The target is oxalate decarboxylase OxdC.

Target sequence: MKIDFDRIREAHLEGFKGGNGKLDTRNFVDDKVKIMYSTLRPGASSGLHTHEGNCEIVYVISGEATFHYDDEVEVVRIGQVHYCPEGHSHYMENLTDHDLVYLAIVPEHH

Starting binder sequence: GKSYAERFEAAMEQLEYLVFVAKQMDFSKEEARRQARAIIRDNGMEDDEPELMKLIEERIKELQ

Predicted structure:
Amino acid sequence: MKIDFDRIREAHLEGFKGGNGKLDTRNFVDDKVKIMYSTLRPGASSGLHTHEGNCEIVYVISGEATFHYDDEVEVVRIGQVHYCPEGHSHYMENLTDHDLVYLAIVPEHH
Amino acid sequence: GKSYAERFEAAMEQLEYLVFVAKQMDFSKEEARRQARAIIRDNGMEDDEPELMKLIEERIKELQ
């Protein structure tokens, strides 16, 4: 099947998962997976969270993401992937002055 | 500017979409309430926040 995010209504969130600033997102979700096309605005962040019963894969399309992954800090740039396996914790910041655009995939574990 | 009726309709429409997104993204009830209050403020409906929250609360309670 094809997912066309241009046909999905954008949601506008503030302080996503206890973070700061603005996140805009277009979501496809079924009982197997979440697939989210998202923009994290300059200076914004998600909140710290732990993946239980799933994992998260983040592919950077544009901009630069700073991830706090367990006890590590990593910078993920265009074309790179951040992977948070089940049982691990992370949050993301956009420490730049331009939009961070990314694709996030959260497969459910059976 | 937008009339009261237009702002109320826009706020309610956005709140209904928020509930849909909250289910998709597994928001807690608390996070759904925080996002709902932000929508109400962004539409200039702060004076009616208790009434608007009451209207959407039943749908928020259906979240996990």
């Amino acid at each position: 099947m094809k997912i066309d995010f241009d046909r999905i209504r954008e949601a506008h969130l503030e302080g996503f998962k206890g973070g700061n600033g603005k996140l805009d997102t277009r979501n496809f979700v079924d009982d197997k997976v979440k697939i989210m096309y998202s923009t994290l605005r300059p200076g914004a962040s998600s909140g710290l969270h732990t993946h239980e019963g799933n994992c998260e894969i983040v592919y950077v399309i544009s901009g630069e993401a700073t991830f706090h992954y367990d006890d590590e800090v990593e910078v993920v740039r265009i074309g790179q992937v951040h992977y948070c396996p089940e049982g691990h914790s992370h949050y993301m910041e956009n420490l730049t002055d331009h939009d961070l655009v990314y694709l996030a995939i959260v497969p459910e574990h059976h | 500017g937008k009339s009261y009726a237009e702002r109320f309709e826009a706020a309610m429409e956005q709140l209904e979409y928020l509930v849909f997104v909250a289910k998709q993204m597994d928001f807690s009830k608390e996070e759904a309430r925080r996002q709902a209050r932000a929508i109400i403020r962004d539409n200039g409906m702060e004076d009616d926040e208790p009434e608007l929250m009451k209207l959407i609360e039943e749908r928020i309670k259906e979240l996990q």

Every structure here is computed, and each reported effect rests on a prediction about the interface, not on a measurement.

## Variant 1: position 13

Q: Would the binder substitution E13D be preferred over the reference (the best design so far, initially the starting binder)?

A: Yes, it is predicted to bind better and becomes the reference. On the binder's first helix, Glu13 only grazes target Arg9, whereas Asp13 forms a salt bridge with it. The shorter side chain probably places the charge better.

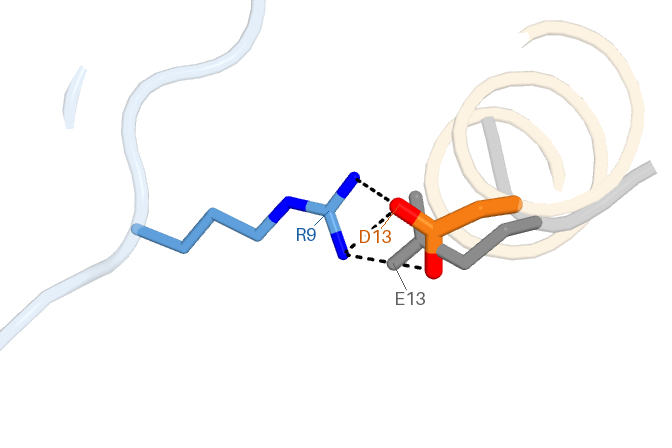
E13D beside target Arg9, with the old side chain gray, the new one orange and target residues blue. Throughout, dashed lines are the polar contacts of just the one model drawn; the text counts only contacts that most of the models share.

## Variant 2: positions 18, 24 and 27

Q: If L18F+Q24I+F27L were the only difference from the reference, would binding remain the same?

A: No, predicted binding drops sharply. Binder Phe18 gains packing against target Leu13, but Ile24 cannot make Gln24's hydrogen bond to target Asn27. In the binder's loop, Phe27 rests against target Leu13 and Phe16, while Leu27 merely brushes Phe16. Either loss could matter.

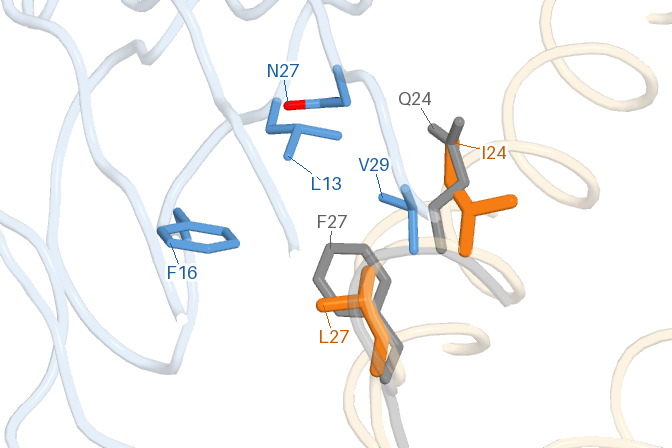
Q24I and F27L with target Leu13, Phe16, Asn27 and Val29.

## Variant 3: position 17

Q: Would Y17Q be worth keeping?

A: No, modelled binding declines steeply. Tyr17, on the first helix, lies against target Arg9 and Ala11 and hydrogen-bonds to the Arg9 backbone. Gln17 still touches both and hydrogen-bonds to Arg9 and the target's Glu10 backbone, yet this apparently cannot replace a broad aromatic face.

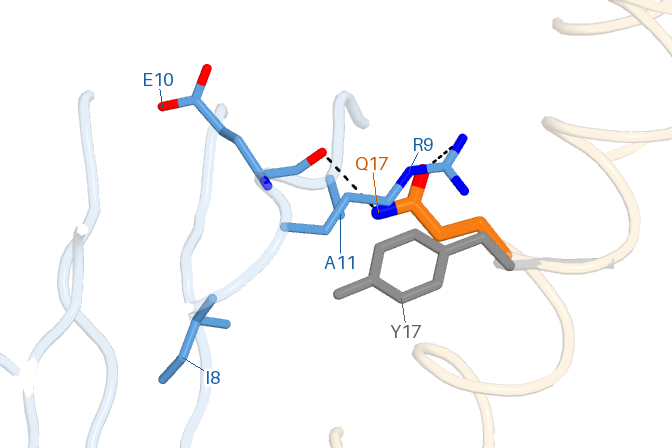
Y17Q with target Ile8, Arg9, Glu10 and Ala11.

## Variant 4: positions 14, 17 and 54

Q: Would Q14D+Y17F+K54R be preferred over the reference?

A: Yes, it is expected to bind better, and all three substitutions carry forward. Binder Gln14 hardly reaches target Arg9, but Asp14 forms a salt bridge with it. Phe17 gives up tyrosine's hydrogen bond and covers target Glu10 as well as Arg9 and Ala11. Position 54, on the third helix, makes no stable contact either way. No substitution can take sole credit.

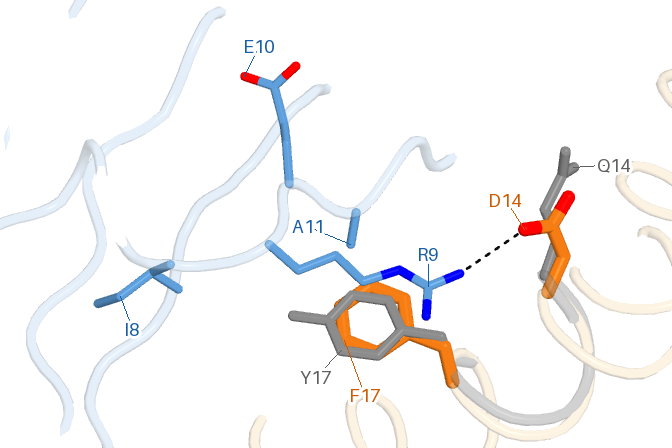
Y17F and Q14D with target Ile8, Arg9, Glu10 and Ala11.

## Variant 5: positions 12, 57 and 62

Q: With M12L+E57D+E62D, would binding remain the same?

A: No, it is predicted to decrease. None of these binder positions stays in touch with the target before or after, so the contacts offer no explanation.

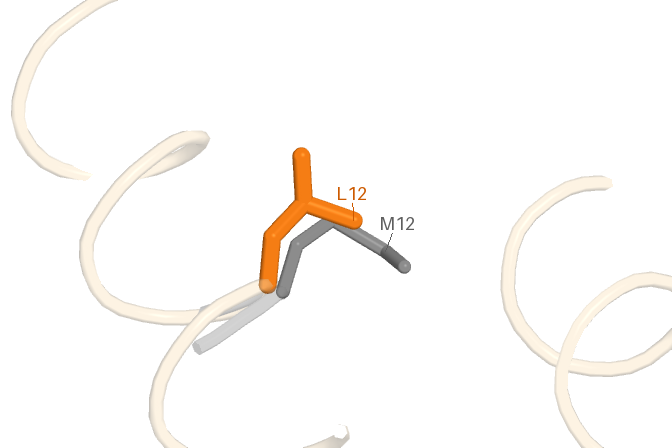
M12L, with no target residue near enough to draw.

## Variant 6: position 62

Q: Would E62D alone be worth adopting?

A: No, computed binding declines. This third-helix position stays off the interface, yet binder Gln24 loses its hydrogen bond to target Asn27, and binder Met25 leaves target Thr25 and Asn27. Aspartate suits helices less well than glutamate, so the effect may be indirect.

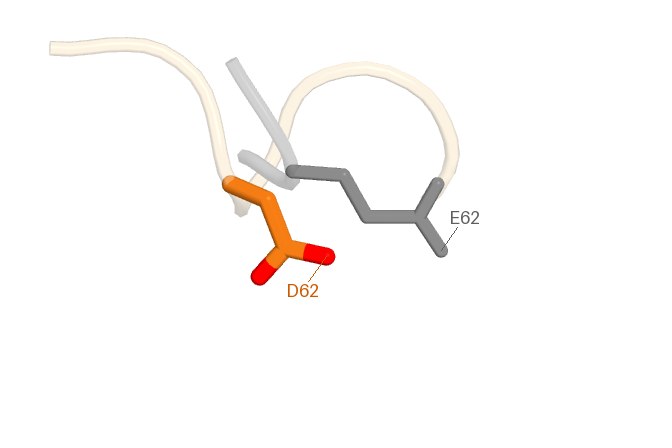
E62D, with no target residue within drawing range.

## Variant 7: positions 13, 31 and 35

Q: Would D13Y+E31Q+Q35R be preferred over the reference?

A: No, the reference is predicted to bind far better. There, binder Asp13 pairs with target Arg9, while second-helix Glu31 and Gln35 hydrogen-bond to the backbone of target Lys17 and Glu14, respectively. The variant cannot be placed reliably, so its contacts are unknown. Removing two acids and adding a base may suit the target's Arg9 and Lys17 poorly.

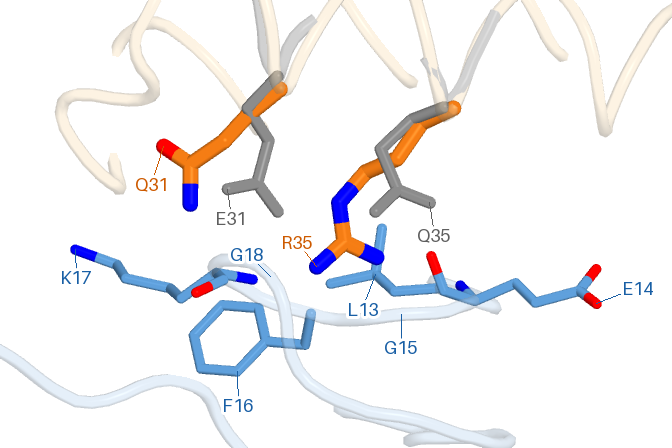
Q35R and E31Q laid onto the reference pose, beside target Leu13 through Gly18.

## Variant 8: position 57

Q: If E57D were the only difference, would binding remain the same?

A: No, it is expected to decrease. Neither third-helix residue holds a target contact, but binder Gln24 loses target Asn27, binder Met25 loses target Thr25, and binder Asp26 loses its salt bridge with target Lys34. Again, a less stable helix is a possible cause.

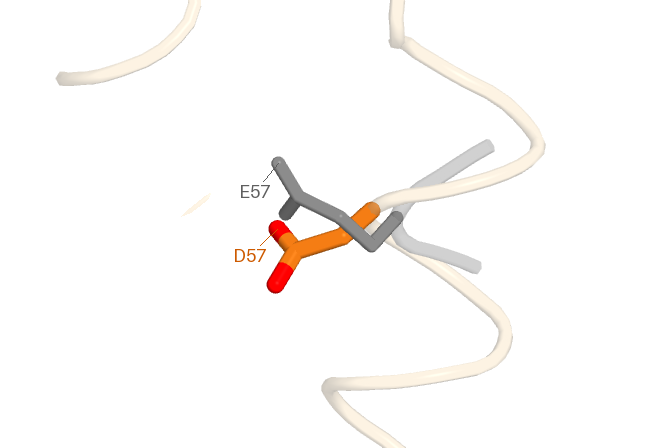
E57D, with no target residue close enough to show.

## Variant 9: positions 13, 27 and 31

Q: Would D13E+F27W+E31D be worth keeping?

A: No, predicted binding falls a long way. Binder Trp27 preserves the contacts with target Leu13 and Phe16, but Glu13 gives up the Arg9 salt bridge and Asp31 loses the hydrogen bond to the Lys17 backbone. Both acids keep their charge, suggesting that length matters, though tryptophan's bulk may also contribute.

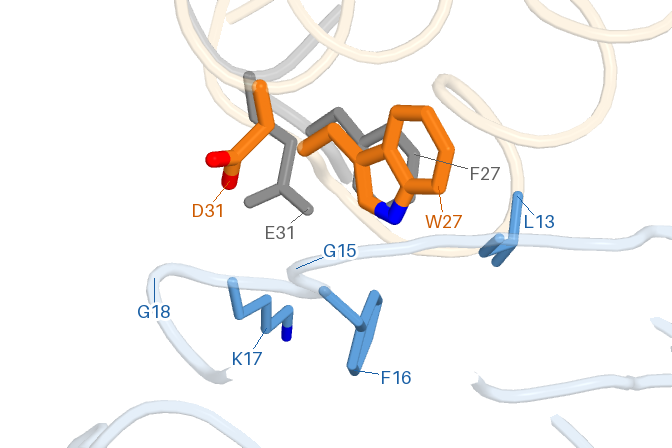
F27W and E31D with target Leu13 and Gly15 through Gly18.

## Variant 10: positions 27, 31 and 38

Q: Would F27M+E31N+A38K be preferred over the reference?

A: No, the reference binds better in the prediction. Binder Met27 still meets target Leu13 and Phe16, but the shorter Asn31 loses the backbone hydrogen bond to Lys17. On the second helix, Lys38 leans on target Glu14, which Ala38 only skims, while binder Arg41 loses its salt bridge to that glutamate.

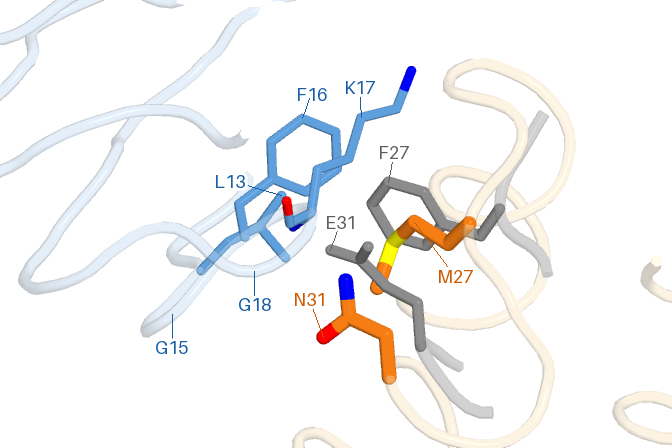
E31N and F27M with target Leu13 and Gly15 through Gly18.

## Variant 11: position 38

Q: With A38S alone, would binding remain the same?

A: Yes, modelled binding is about equal, so the reference stays. Both small side chains just graze target Glu14. Binder Arg41's salt bridge to Glu14 disappears, but so does the close approach of binder Asp42's like charge, and these may offset each other.

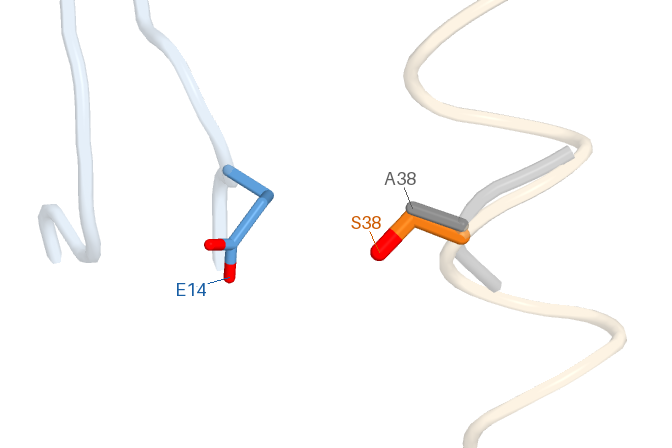
A38S beside target Glu14.

## Variant 12: position 17

Q: Would F17Q be worth adopting?

A: No, predicted binding declines greatly. Binder Gln17 touches target Arg9 and hydrogen-bonds to its backbone, but abandons Phe17's contacts with Glu10 and Ala11. Binder Asp13 also trades its Arg9 salt bridge for a backbone hydrogen bond. As with Y17Q, the ring seems to be what is missed.

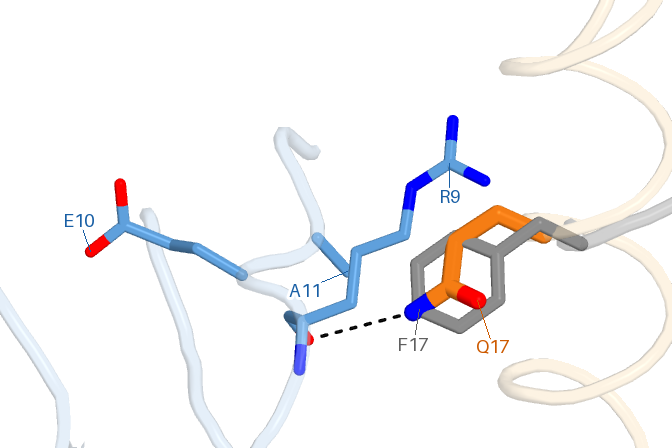
F17Q with target Arg9, Glu10 and Ala11.

## Variant 13: positions 17, 27 and 31

Q: Would F17Y+F27H+E31V be preferred over the reference?

A: No, it is expected to bind less well. Binder Tyr17 regains the Arg9 backbone hydrogen bond but loses target Glu10. His27 shifts from target Leu13 toward Lys17, keeping Phe16 and taking up the backbone hydrogen bond that Val31 cannot make. Binder Met25 also moves off target Thr25 and Asn27. These effects cannot be separated.

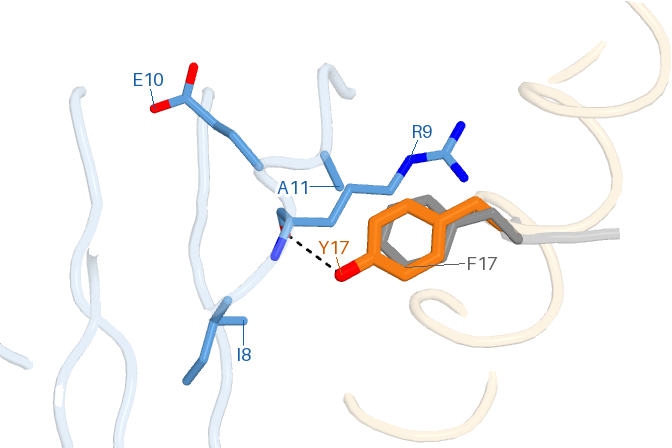
F17Y with target Ile8, Arg9, Glu10 and Ala11.

## Variant 14: position 24

Q: If Q24Y were the only difference, would binding remain the same?

A: No, computed binding decreases sharply. Late in the first helix, Gln24 hydrogen-bonds to target Asn27 and touches Val29. Tyr24 contacts both without that bond, and neighbouring Met25 loses target Thr25 and Asn27. This strand surface seems to prefer a slim amide to a bulky ring.

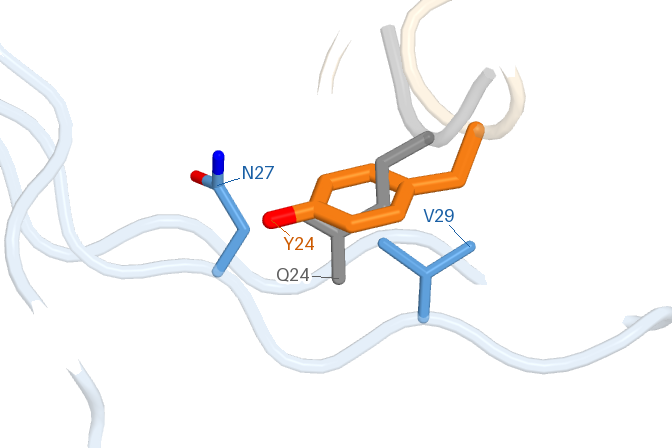
Q24Y with target Asn27 and Val29.

## Variant 15: position 27

Q: Would F27M alone be worth keeping?

A: Not especially; predicted binding barely changes, and Phe27 stays. Flexible, hydrophobic methionine covers target Leu13 and Phe16 as the ring does. This points to E31N or A38K as the likelier problem in variant 10. Binder Arg41 again loses its salt bridge, at little apparent cost.

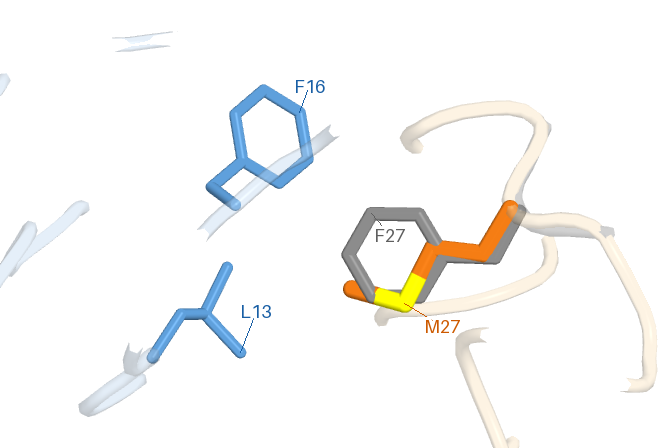
F27M with target Leu13 and Phe16.

## Variant 16: positions 17, 25 and 41

Q: Would F17M+M25L+R41K be preferred over the reference?

A: No, the reference is predicted to bind much better. Binder Met17 keeps target Arg9 and Ala11 but loses Glu10. Branched Leu25 exchanges target Thr25 for Met36, Lys41 drops Arg41's salt bridge to target Glu14, and binder Gln24 loses its hydrogen bond. Losing the ring at 17 fits earlier results, but is not isolated here.

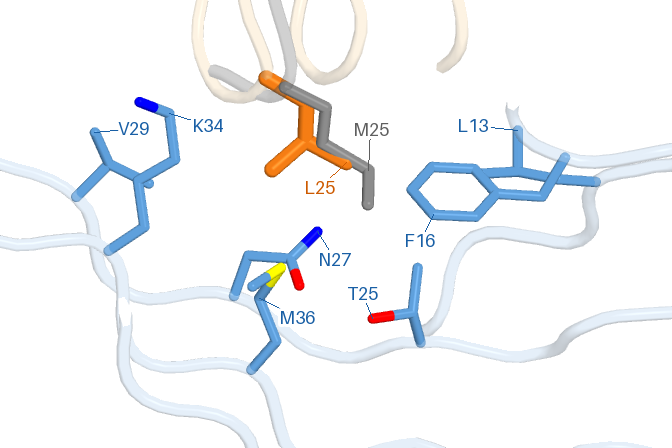
M25L with target Leu13, Phe16, Thr25, Asn27, Val29, Lys34 and Met36.

## What the predictions favor

The best design is variant 4, which carries E13D+Q14D+Y17F+K54R and is predicted to bind far better than the starting binder, in a confidently modelled pose.

Final binder sequence: GKSYAERFEAAMDDLEFLVFVAKQMDFSKEEARRQARAIIRDNGMEDDEPELMRLIEERIKELQ

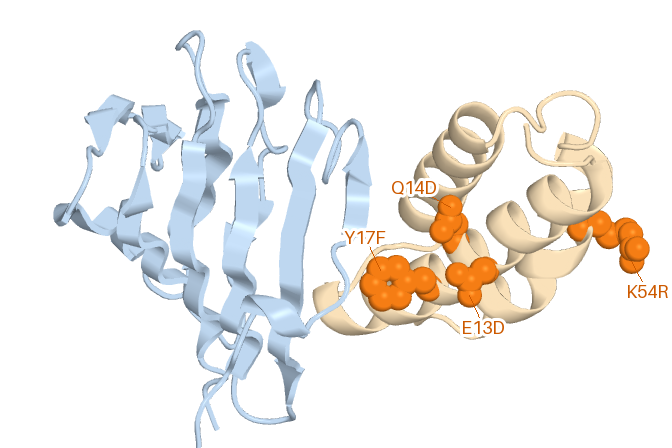
The final complex, with the target pale blue, the binder pale orange and side chains that differ from the start as orange spheres.

Around target Arg9, the predictions favor a short acid at binder position 13 and an aromatic ring at 17 that also covers Ala11. The best design uses Phe17 and adds Asp14, though neither is tested alone. Further along, they favor Gln24 hydrogen-bonding to target Asn27, with Met25 alongside, and phenylalanine or methionine at 27 over target Leu13 and Phe16. Glu31 reaches the target's Lys17 backbone, and every variant replacing it fares worse, although always with other substitutions.

The predictions argue against glutamine at 17, tyrosine at 24, and shortening Glu57 or Glu62 to aspartate, even though those two lie away from the interface.